The target is the putative Rossmann fold nucleotide-binding protein DprA/Smf involved in DNA uptake, from Eubacteriales.

Target sequence: MRVIVCGGRDFQDKDFCFRKLDEIISPLKNIEIVSGNAKGADAFGEEYALKKGLKLSVFKADWKKYGRAAGPIRNREMYHYALEDHPMIIAFWDGVSKGTKNMIDVASKNGADIHIVKI

Starting antibody Fv, with heavy (HC) and light (LC) chains each numbered sequentially: VH: QVQLVQSGAEVKKPGSSVKVSCKASGGIFYSLMASWVRQAPGQGLEYLGWINSHIGDTKYNEKFKGRVTITADKSTSTAYMELSSLRSEDTAVYYCARIYFYDDVGGISIGYWGQGTMVTVSS VL: DVVMTQSPLSLPVTLGQPASISCRSSQSVVDIFGFNFLYWFQQRPGQSPRRLIYKASNRSSGVPDRFSGSGSGTDFTLKISRVEAEDVGVYYCMQGLQFPPTFGQGTKLEIK

The two are predicted to dock like this:
């Protein structure tokens, strides 16, 4: 199972993030965390994977090669990777971020397991 | 682990119909998103169609001209493929496989495959 | 429909030697983001197909690193760096950009 942990770069409450991740992930088996390597929820998801000994795949944007398109291209690679093995989305979402909404909408089309944690 | 388990082999007469089932088991996923593909003996692979039971949508290869119907039962995590007006050239192994949708323009992949169901059409 | 053409159709290989399979599509299978909707499947004798490569060059989970995919647009290649006995079977390319998805004729890999 490939779990994308995403949210806004301004999300800073690591302890809250870890509690929610424990609630959602601890009953599951064969978990891989997939991170876009952004600040906030992405970084907390990476730290969570390391602390729990979970498999971790990190997708870094290549700003030098793609400029402003690097983020969107990285996000599509990330999403396509997760789709290949039982995708789950855990989104720490303020209800207004369009980037997080777009991730949720695409995942929903594929019947992914989606957990929205309002912040 | 998620597995796709198909119904058993069938022998049919020309002009009849066959309905093959594909059940998802061992996973936490509900509602199959399934493709159906067939392989005639000693031949290559041929795509029949897909169902996205999450959104209630289907799409069929026009080659089969309304002879194929794909359905799903969410309560049992089972997809079905029915092929009507059977001909001897419909003799094949029929596979279900997990489908994934990559973008809004319809780019797709096929993931895990069932074990296959042999359908023999003979008089 | 997009026609997928594989070459060769039969591929005898000595154990430990490399193998290469070509796939050509009648139309481009690249989306507007530059991703190639080209897939490789392996079908071992008596088994269901197994996906090896997705999006032209990405190995599926559990696929050995001796398998690699390359190419773009209309011309694609599957390579096996060192063929092992378990690699015997039929290999299919598939395009997933244009409905219906279409498969190549298959390439039968055998140990000689």
């Amino acid at each position: 199972m490939r779990v994308i942990v995403c949210g806004g770069r301004d999300f800073q409450d690591k302890d809250f993030c870890f509690r929610k991740l424990d609630e959602i992930i601890s009953p599951l088996k064969n978990i891989e965390i997939v991170s876009g390597n952004a600040k906030g929820a992405d970084a907390f998801g990476e730290e969570y994977a390391l602390k729990k000994g979970l498999k971790l795949s990190v997708f870094k944007a290549d700003w030098k090669k793609y400029g402003r398109a690097a983020g969107p291209i990285r996000n599509r690679e990330m999403y396509h990777y997760a789709l290949e093995d039982h995708p789950m989305i855990i989104a720490f979402w303020d209800g207004v971020s369009k980037g997080t909404k777009n991730m949720i909408d695409v995942a929903s089309k594929n019947g992914a397991d989606i957990h929205i944690v309002k912040i | 682990q998620v597995q796709l388990v198909q119904s058993g082999a069938e022998v049919k007469k020309p002009g009849s119909s066959v309905k093959v089932s594909c059940k998802a088991s061992g996973g936490i996923f509900y509602s199959l998103m399934a493709s159906w593909v067939r392989q005639a003996p000693g031949q290559g692979l041929e795509y029949l169609g897909w169902i996205n039971s999450h959104i209630g949508d289907t799409k069929y290869n026009e080659k089969f001209k309304g002879r194929v119907t794909i359905t799903a039962d969410k309560s049992t995590s089972t997809a079905y493929m029915e092929l009507s007006s059977l001909r001897s050239e419909d003799t094949a192994v029929y596979y279900c496989a997990r489908i994934y949708f990559y973008d809004d323009v319809g780019g797709i992949s096929i993931g895990y495959w069932g074990q296959g169901t042999m359908v023999t059409v003979s008089s | 429909d997009v026609v997928m053409t594989q070459s060769p159709l039969s591929l005898p290989v000595t154990l430990g030697q490399p193998a290469s399979i070509s796939c050509r599509s009648s139309q481009s299978v690249v989306d507007i983001f530059g991703f190639n909707f080209l897939y490789w499947f392996q079908q071992r004798p008596g088994q269901s197909p197994r996906r090896l490569i997705y999006k032209a060059s990405n190995r599926s989970s559990g696929v050995p690193d001796r398998f690699s995919g390359s190419g773009s647009g209309t011309d694609f290649t599957l390579k096996i760096s060192r063929v092992e006995a378990e690699d015997v079977g039929v290999y299919y390319c598939m395009q997933g950009l244009q409905f219906p998805p279409t498969f190549g004729q298959g390439t039968k890999l055998e140990i000689k």

Every structure and binding outcome here comes from prediction, and none has been measured.

How does HC Y102N/LC S61Y stack up against the starting design? It falls behind in predicted binding, so the start remains the current lead. HC Y102, in CDR-H3, rests against target H80, L83 and E84 and hydrogen-bonds to E84, while LC S61 in CDR-L2 has no consistent contact. The variant cannot be placed reliably. Losing the ring is a plausible cause, but the two replacements are not separated.

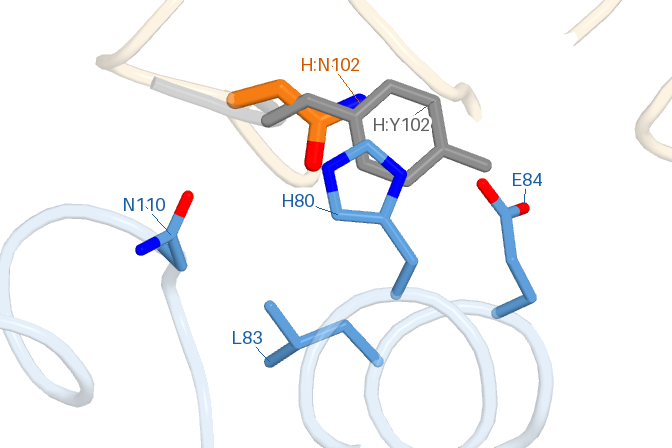
HC Y102N is shown with the old side chain gray, the new one orange, and target H80, L83, E84 and N110 blue. These views use one predicted model apiece and draw its polar contacts as dashes; the description keeps to bonds found in a majority of the models.

Should HC N52E/LC Y54I bind worse than the current lead? Yes, it is predicted to, and both replacements are dropped. HC N52 in CDR-H2 hydrogen-bonds to the backbone of target K109, and framework residue LC Y54 lies against target E84. Either could matter, since the variant gives no dependable structure to inspect.

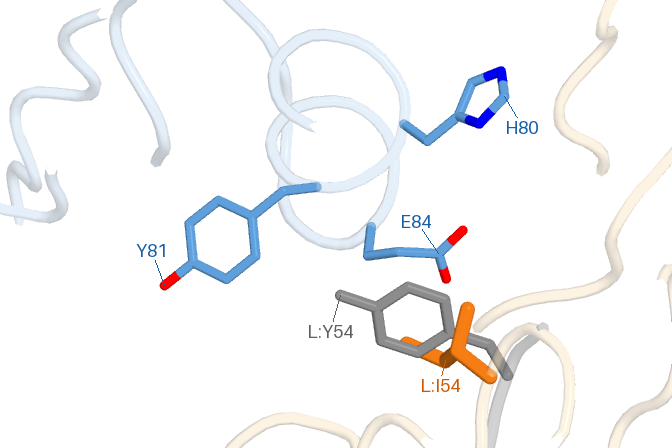
LC Y54I is overlaid on the earlier design's pose beside target H80, Y81 and E84.

Does HC Y102A/LC K55R reduce the binder's hold? Yes, the modelled hold weakens, and the lead stands. Alanine removes the ring that meets target H80, L83 and E84, while arginine replaces a CDR-L2 lysine that hydrogen-bonds to target H80. The binding mode is again uncertain. Two setbacks now involve HC Y102, which suggests its ring matters, though neither round isolates it.

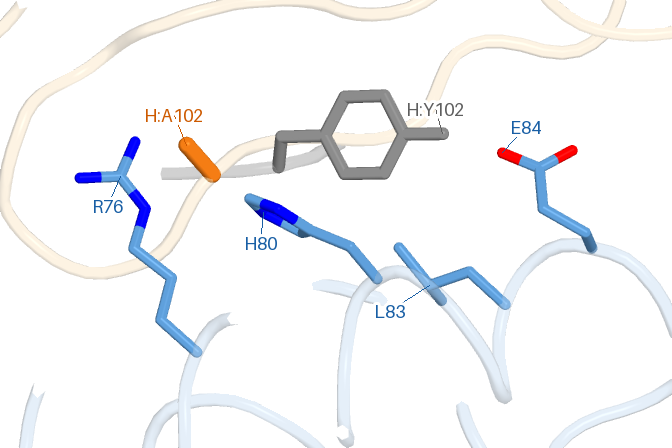
HC Y102A appears with target R76, H80, L83 and E84.

What is the effect of HC N52D on binding? Negative, by prediction, so it is not kept, and no reliable pose emerges. Asparagine can donate a hydrogen bond to a backbone carbonyl, whereas aspartate and glutamate ordinarily cannot. Losing the bond to target K109, or adding negative charge, could account for both acidic variants.

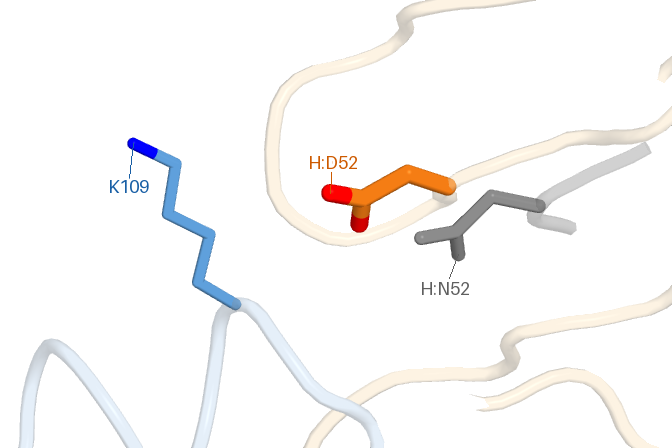
HC N52D is drawn beside target K109.

How does LC F35T compare with the current lead? It comes out ahead in predicted binding and takes over. The CDR-L1 phenylalanine has no stable contact, but threonine hydrogen-bonds to R76 on a target helix. That bond may outweigh the packing lost between HC Y102 and target E84, and between HC Y112 and target H86.

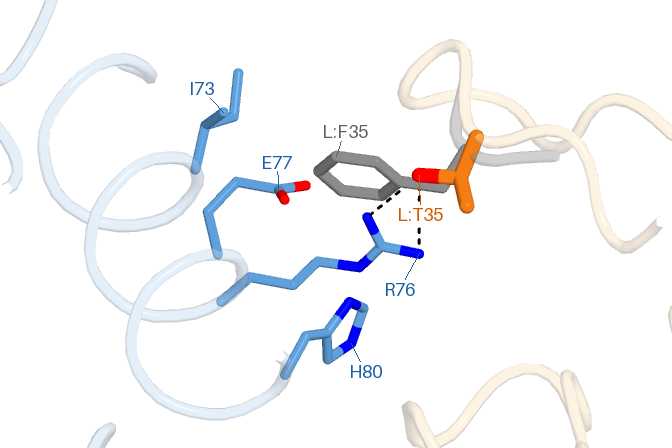
LC F35T is shown among target I73, R76, E77 and H80.

Should we expect LC F33Y to bind worse than the current lead? No, it is expected to bind about the same, and the lead is unchanged. Either ring at this CDR-L1 position leans on target R76, so the hydroxyl seems to add little. HC Y112 regains target H86 without evident benefit.

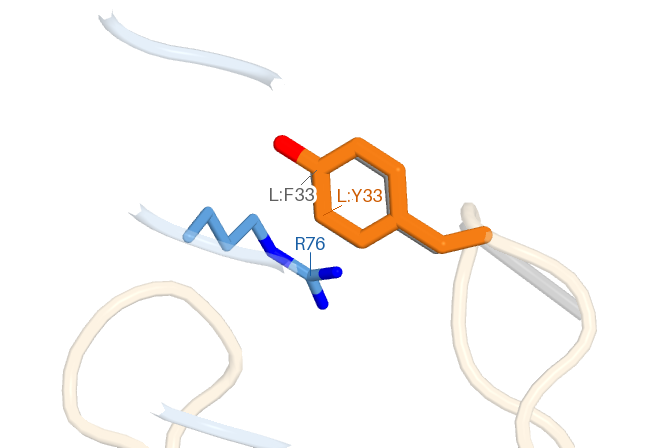
LC F33Y appears beside target R76, with the old binder overlaid on the new pose.

Does HC F101L loosen the hold on the target? No, the computed hold is essentially unaffected, and phenylalanine stays. Leucine gives up this CDR-H3 position's packing against target K109 but still hydrogen-bonds to target N110 through the backbone, which may explain the tolerance. Elsewhere, HC I28, S31 and N52 gain contacts with target L28, D113 and S108, respectively.

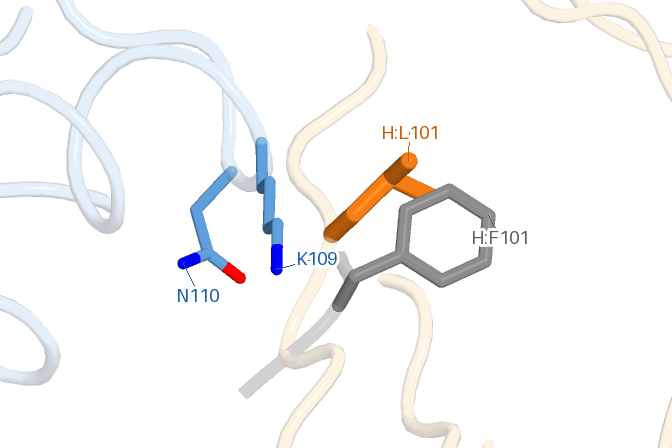
HC F101L is drawn with target K109 and N110.

What is the effect of LC Y54R? Neutral, as modelled, so it is not carried forward. Tyrosine sits against target E84, while arginine only grazes target H80, Y81 and E84, forming no salt bridge despite its charge. New packing between HC Y100 and target E84 may compensate.

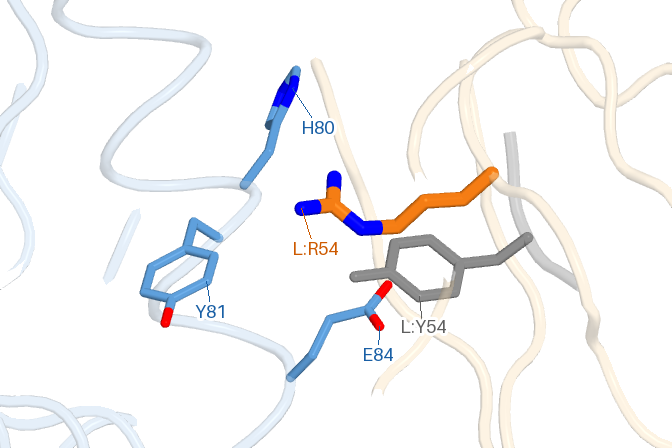
LC Y54R is shown near target H80, Y81 and E84.

Where does HC I99S/LC T35F stand against the current lead? It is ahead in predicted binding, and both replacements are kept. The restored LC F35 now lies against target H80, while the threonine's hydrogen bond and LC D31's salt bridge to target R76 disappear. HC I28 and Y30 gain packing against target H115, and HC N52 bonds to the backbone of target S108.

This variant differs from the start only by HC I99S, so that replacement accounts for its advantage over the start. Neither isoleucine nor serine touches the target steadily here, suggesting an indirect effect, perhaps on the shape of CDR-H3.

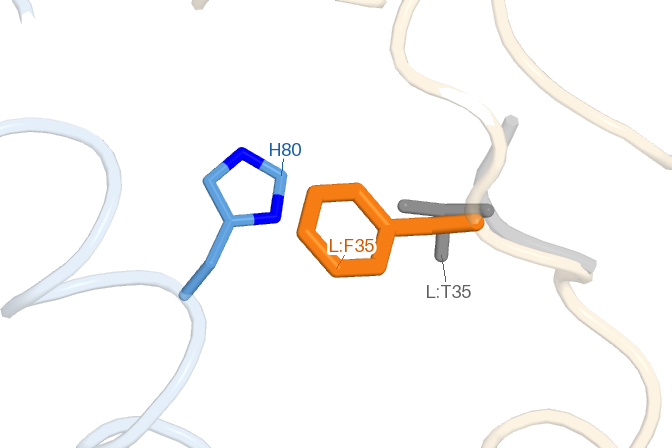
LC T35F appears beside target H80, with the old binder overlaid on the new pose.

Is HC S109T likely to bind worse than the current lead? No, it is predicted to bind better and becomes the lead. This CDR-H3 position keeps its hydrogen bond to target E84 and now also presses against it, plausibly through the added methyl group. HC H54 trades a hydrogen bond to target S108 for one to the backbone of target A112, plus packing against target G111 and I114. HC Y102 loses its packing against target E84.

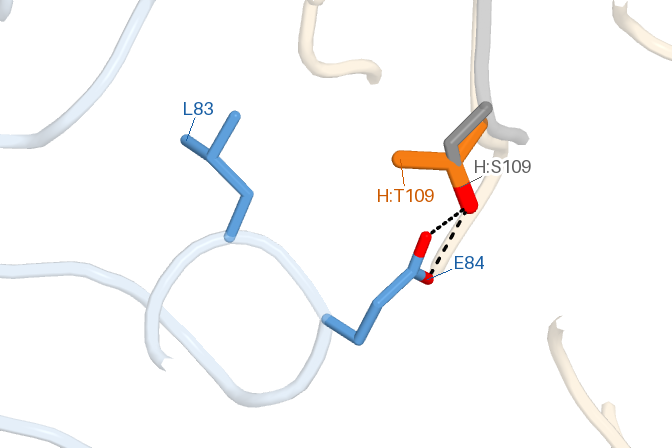
HC S109T is drawn with target L83 and E84.

Does HC Y102F weaken the binder's grip? No, the predicted grip is much the same, and tyrosine is retained. Phenylalanine loses the hydrogen bond to target E84 but still covers target H80 and L83, suggesting that the ring matters more than the hydroxyl. HC D104 and LC F35 gain contacts with target R76, as does LC F37 with target H80, while HC F29 and H54 lose target D113 and I114, respectively.

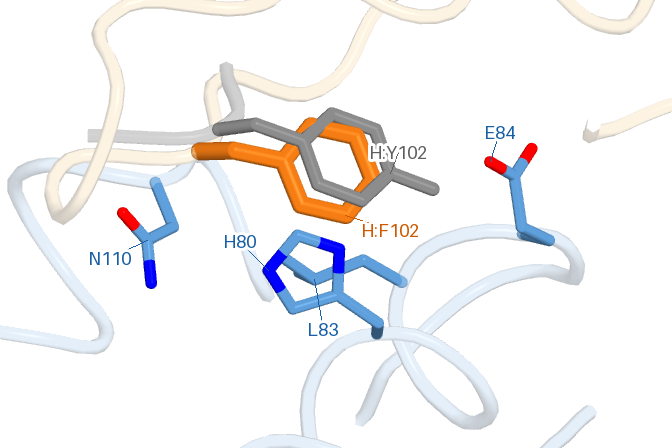
HC Y102F is shown with target H80, L83, E84 and N110.

What is the net effect of HC H54N/I55L on binding? Neutral in the prediction, so neither CDR-H2 replacement is adopted. Histidine touches target S108, G111 and I114 and bonds to the backbone of target A112, whereas asparagine only hydrogen-bonds to S108. Leucine extends isoleucine's contact with target S108 to K109, and HC S31 picks up the A112 backbone bond. These gains and losses may cancel.

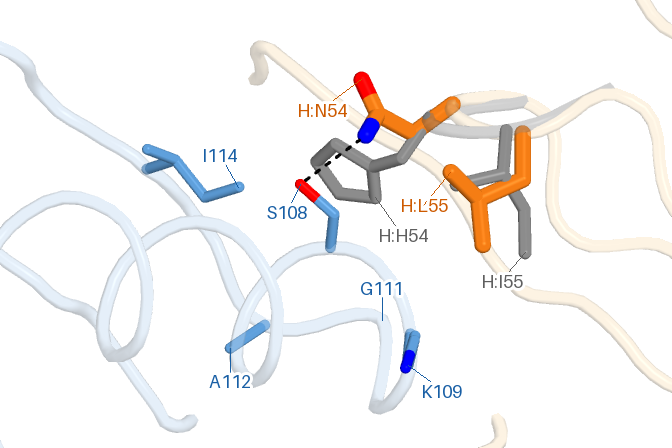
HC H54N/I55L appears with target S108, K109, G111, A112 and I114.

How does HC Y100S fare against the current lead? It trails in predicted binding and is dropped. The CDR-H3 tyrosine spans target L83, P87, G111 and A112, while serine reaches only L83, touching it and bonding to its backbone. HC I28 also loses target H115, and HC H54 loses target G111 and A112. New polar contacts, including a salt bridge from LC K55 to target E84, apparently cannot make up for the ring's broad coverage.

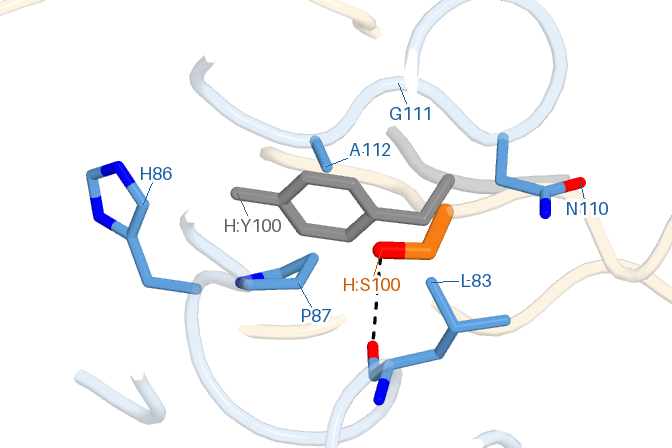
HC Y100S is drawn among target L83, H86, P87, N110, G111 and A112.

Should HC I28T bind less well than the current lead? No, its computed binding is roughly level, and isoleucine stays. Both branched side chains at this CDR-H1 position rest against target H115, so the smaller, more polar one seems sufficient.

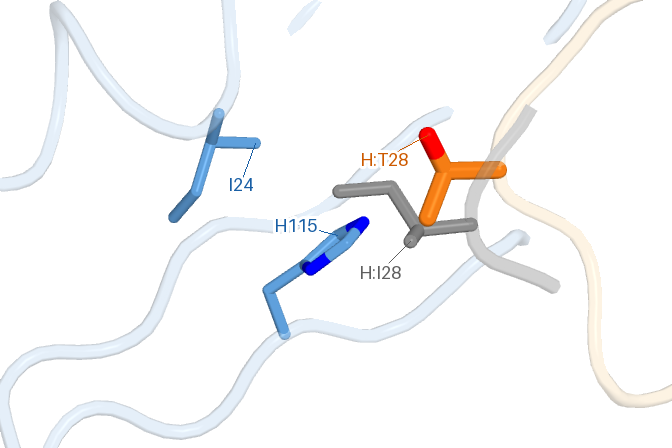
HC I28T is shown beside target I24 and H115.

The best design overall comes from round ten and differs from the start by HC I99S/S109T, with LC F35 restored. It is predicted to bind far better than the start, and its interface is modelled with confidence.

Final design: VH: QVQLVQSGAEVKKPGSSVKVSCKASGGIFYSLMASWVRQAPGQGLEYLGWINSHIGDTKYNEKFKGRVTITADKSTSTAYMELSSLRSEDTAVYYCARSYFYDDVGGITIGYWGQGTMVTVSS VL: DVVMTQSPLSLPVTLGQPASISCRSSQSVVDIFGFNFLYWFQQRPGQSPRRLIYKASNRSSGVPDRFSGSGSGTDFTLKISRVEAEDVGVYYCMQGLQFPPTFGQGTKLEIK

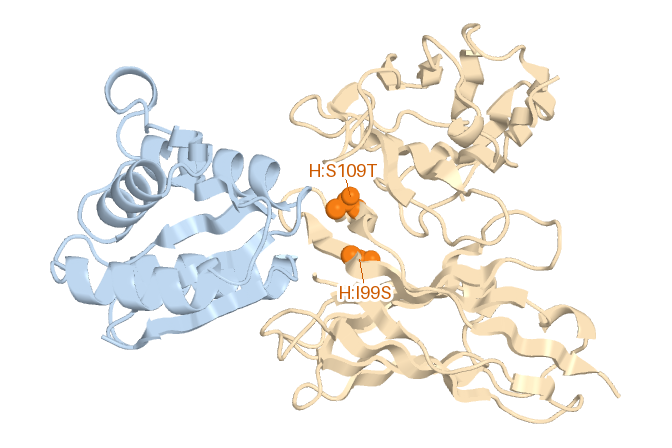
The whole final complex shows the target in pale blue, the binder in pale orange, and side chains that differ from the start as orange spheres.

For this target, the predictions favor a CDR-H3 with aromatic rings at HC 100 and 102, covering target H80, L83, P87, G111 and A112. They prefer serine to isoleucine at HC 99, and threonine to serine at HC 109, where it joins LC Y39, R51 and Y54 around target E84. At HC 52 they favor a neutral hydrogen-bond donor facing the backbone of target S108 and K109.

HC 28, 54, 55 and 101 and LC 33 and 54 tolerate the replacements that scored level here, with no predicted gain. The changes to avoid are an acidic residue at HC 52, a small side chain at HC 100 and, less certainly, removal of the ring at HC 102.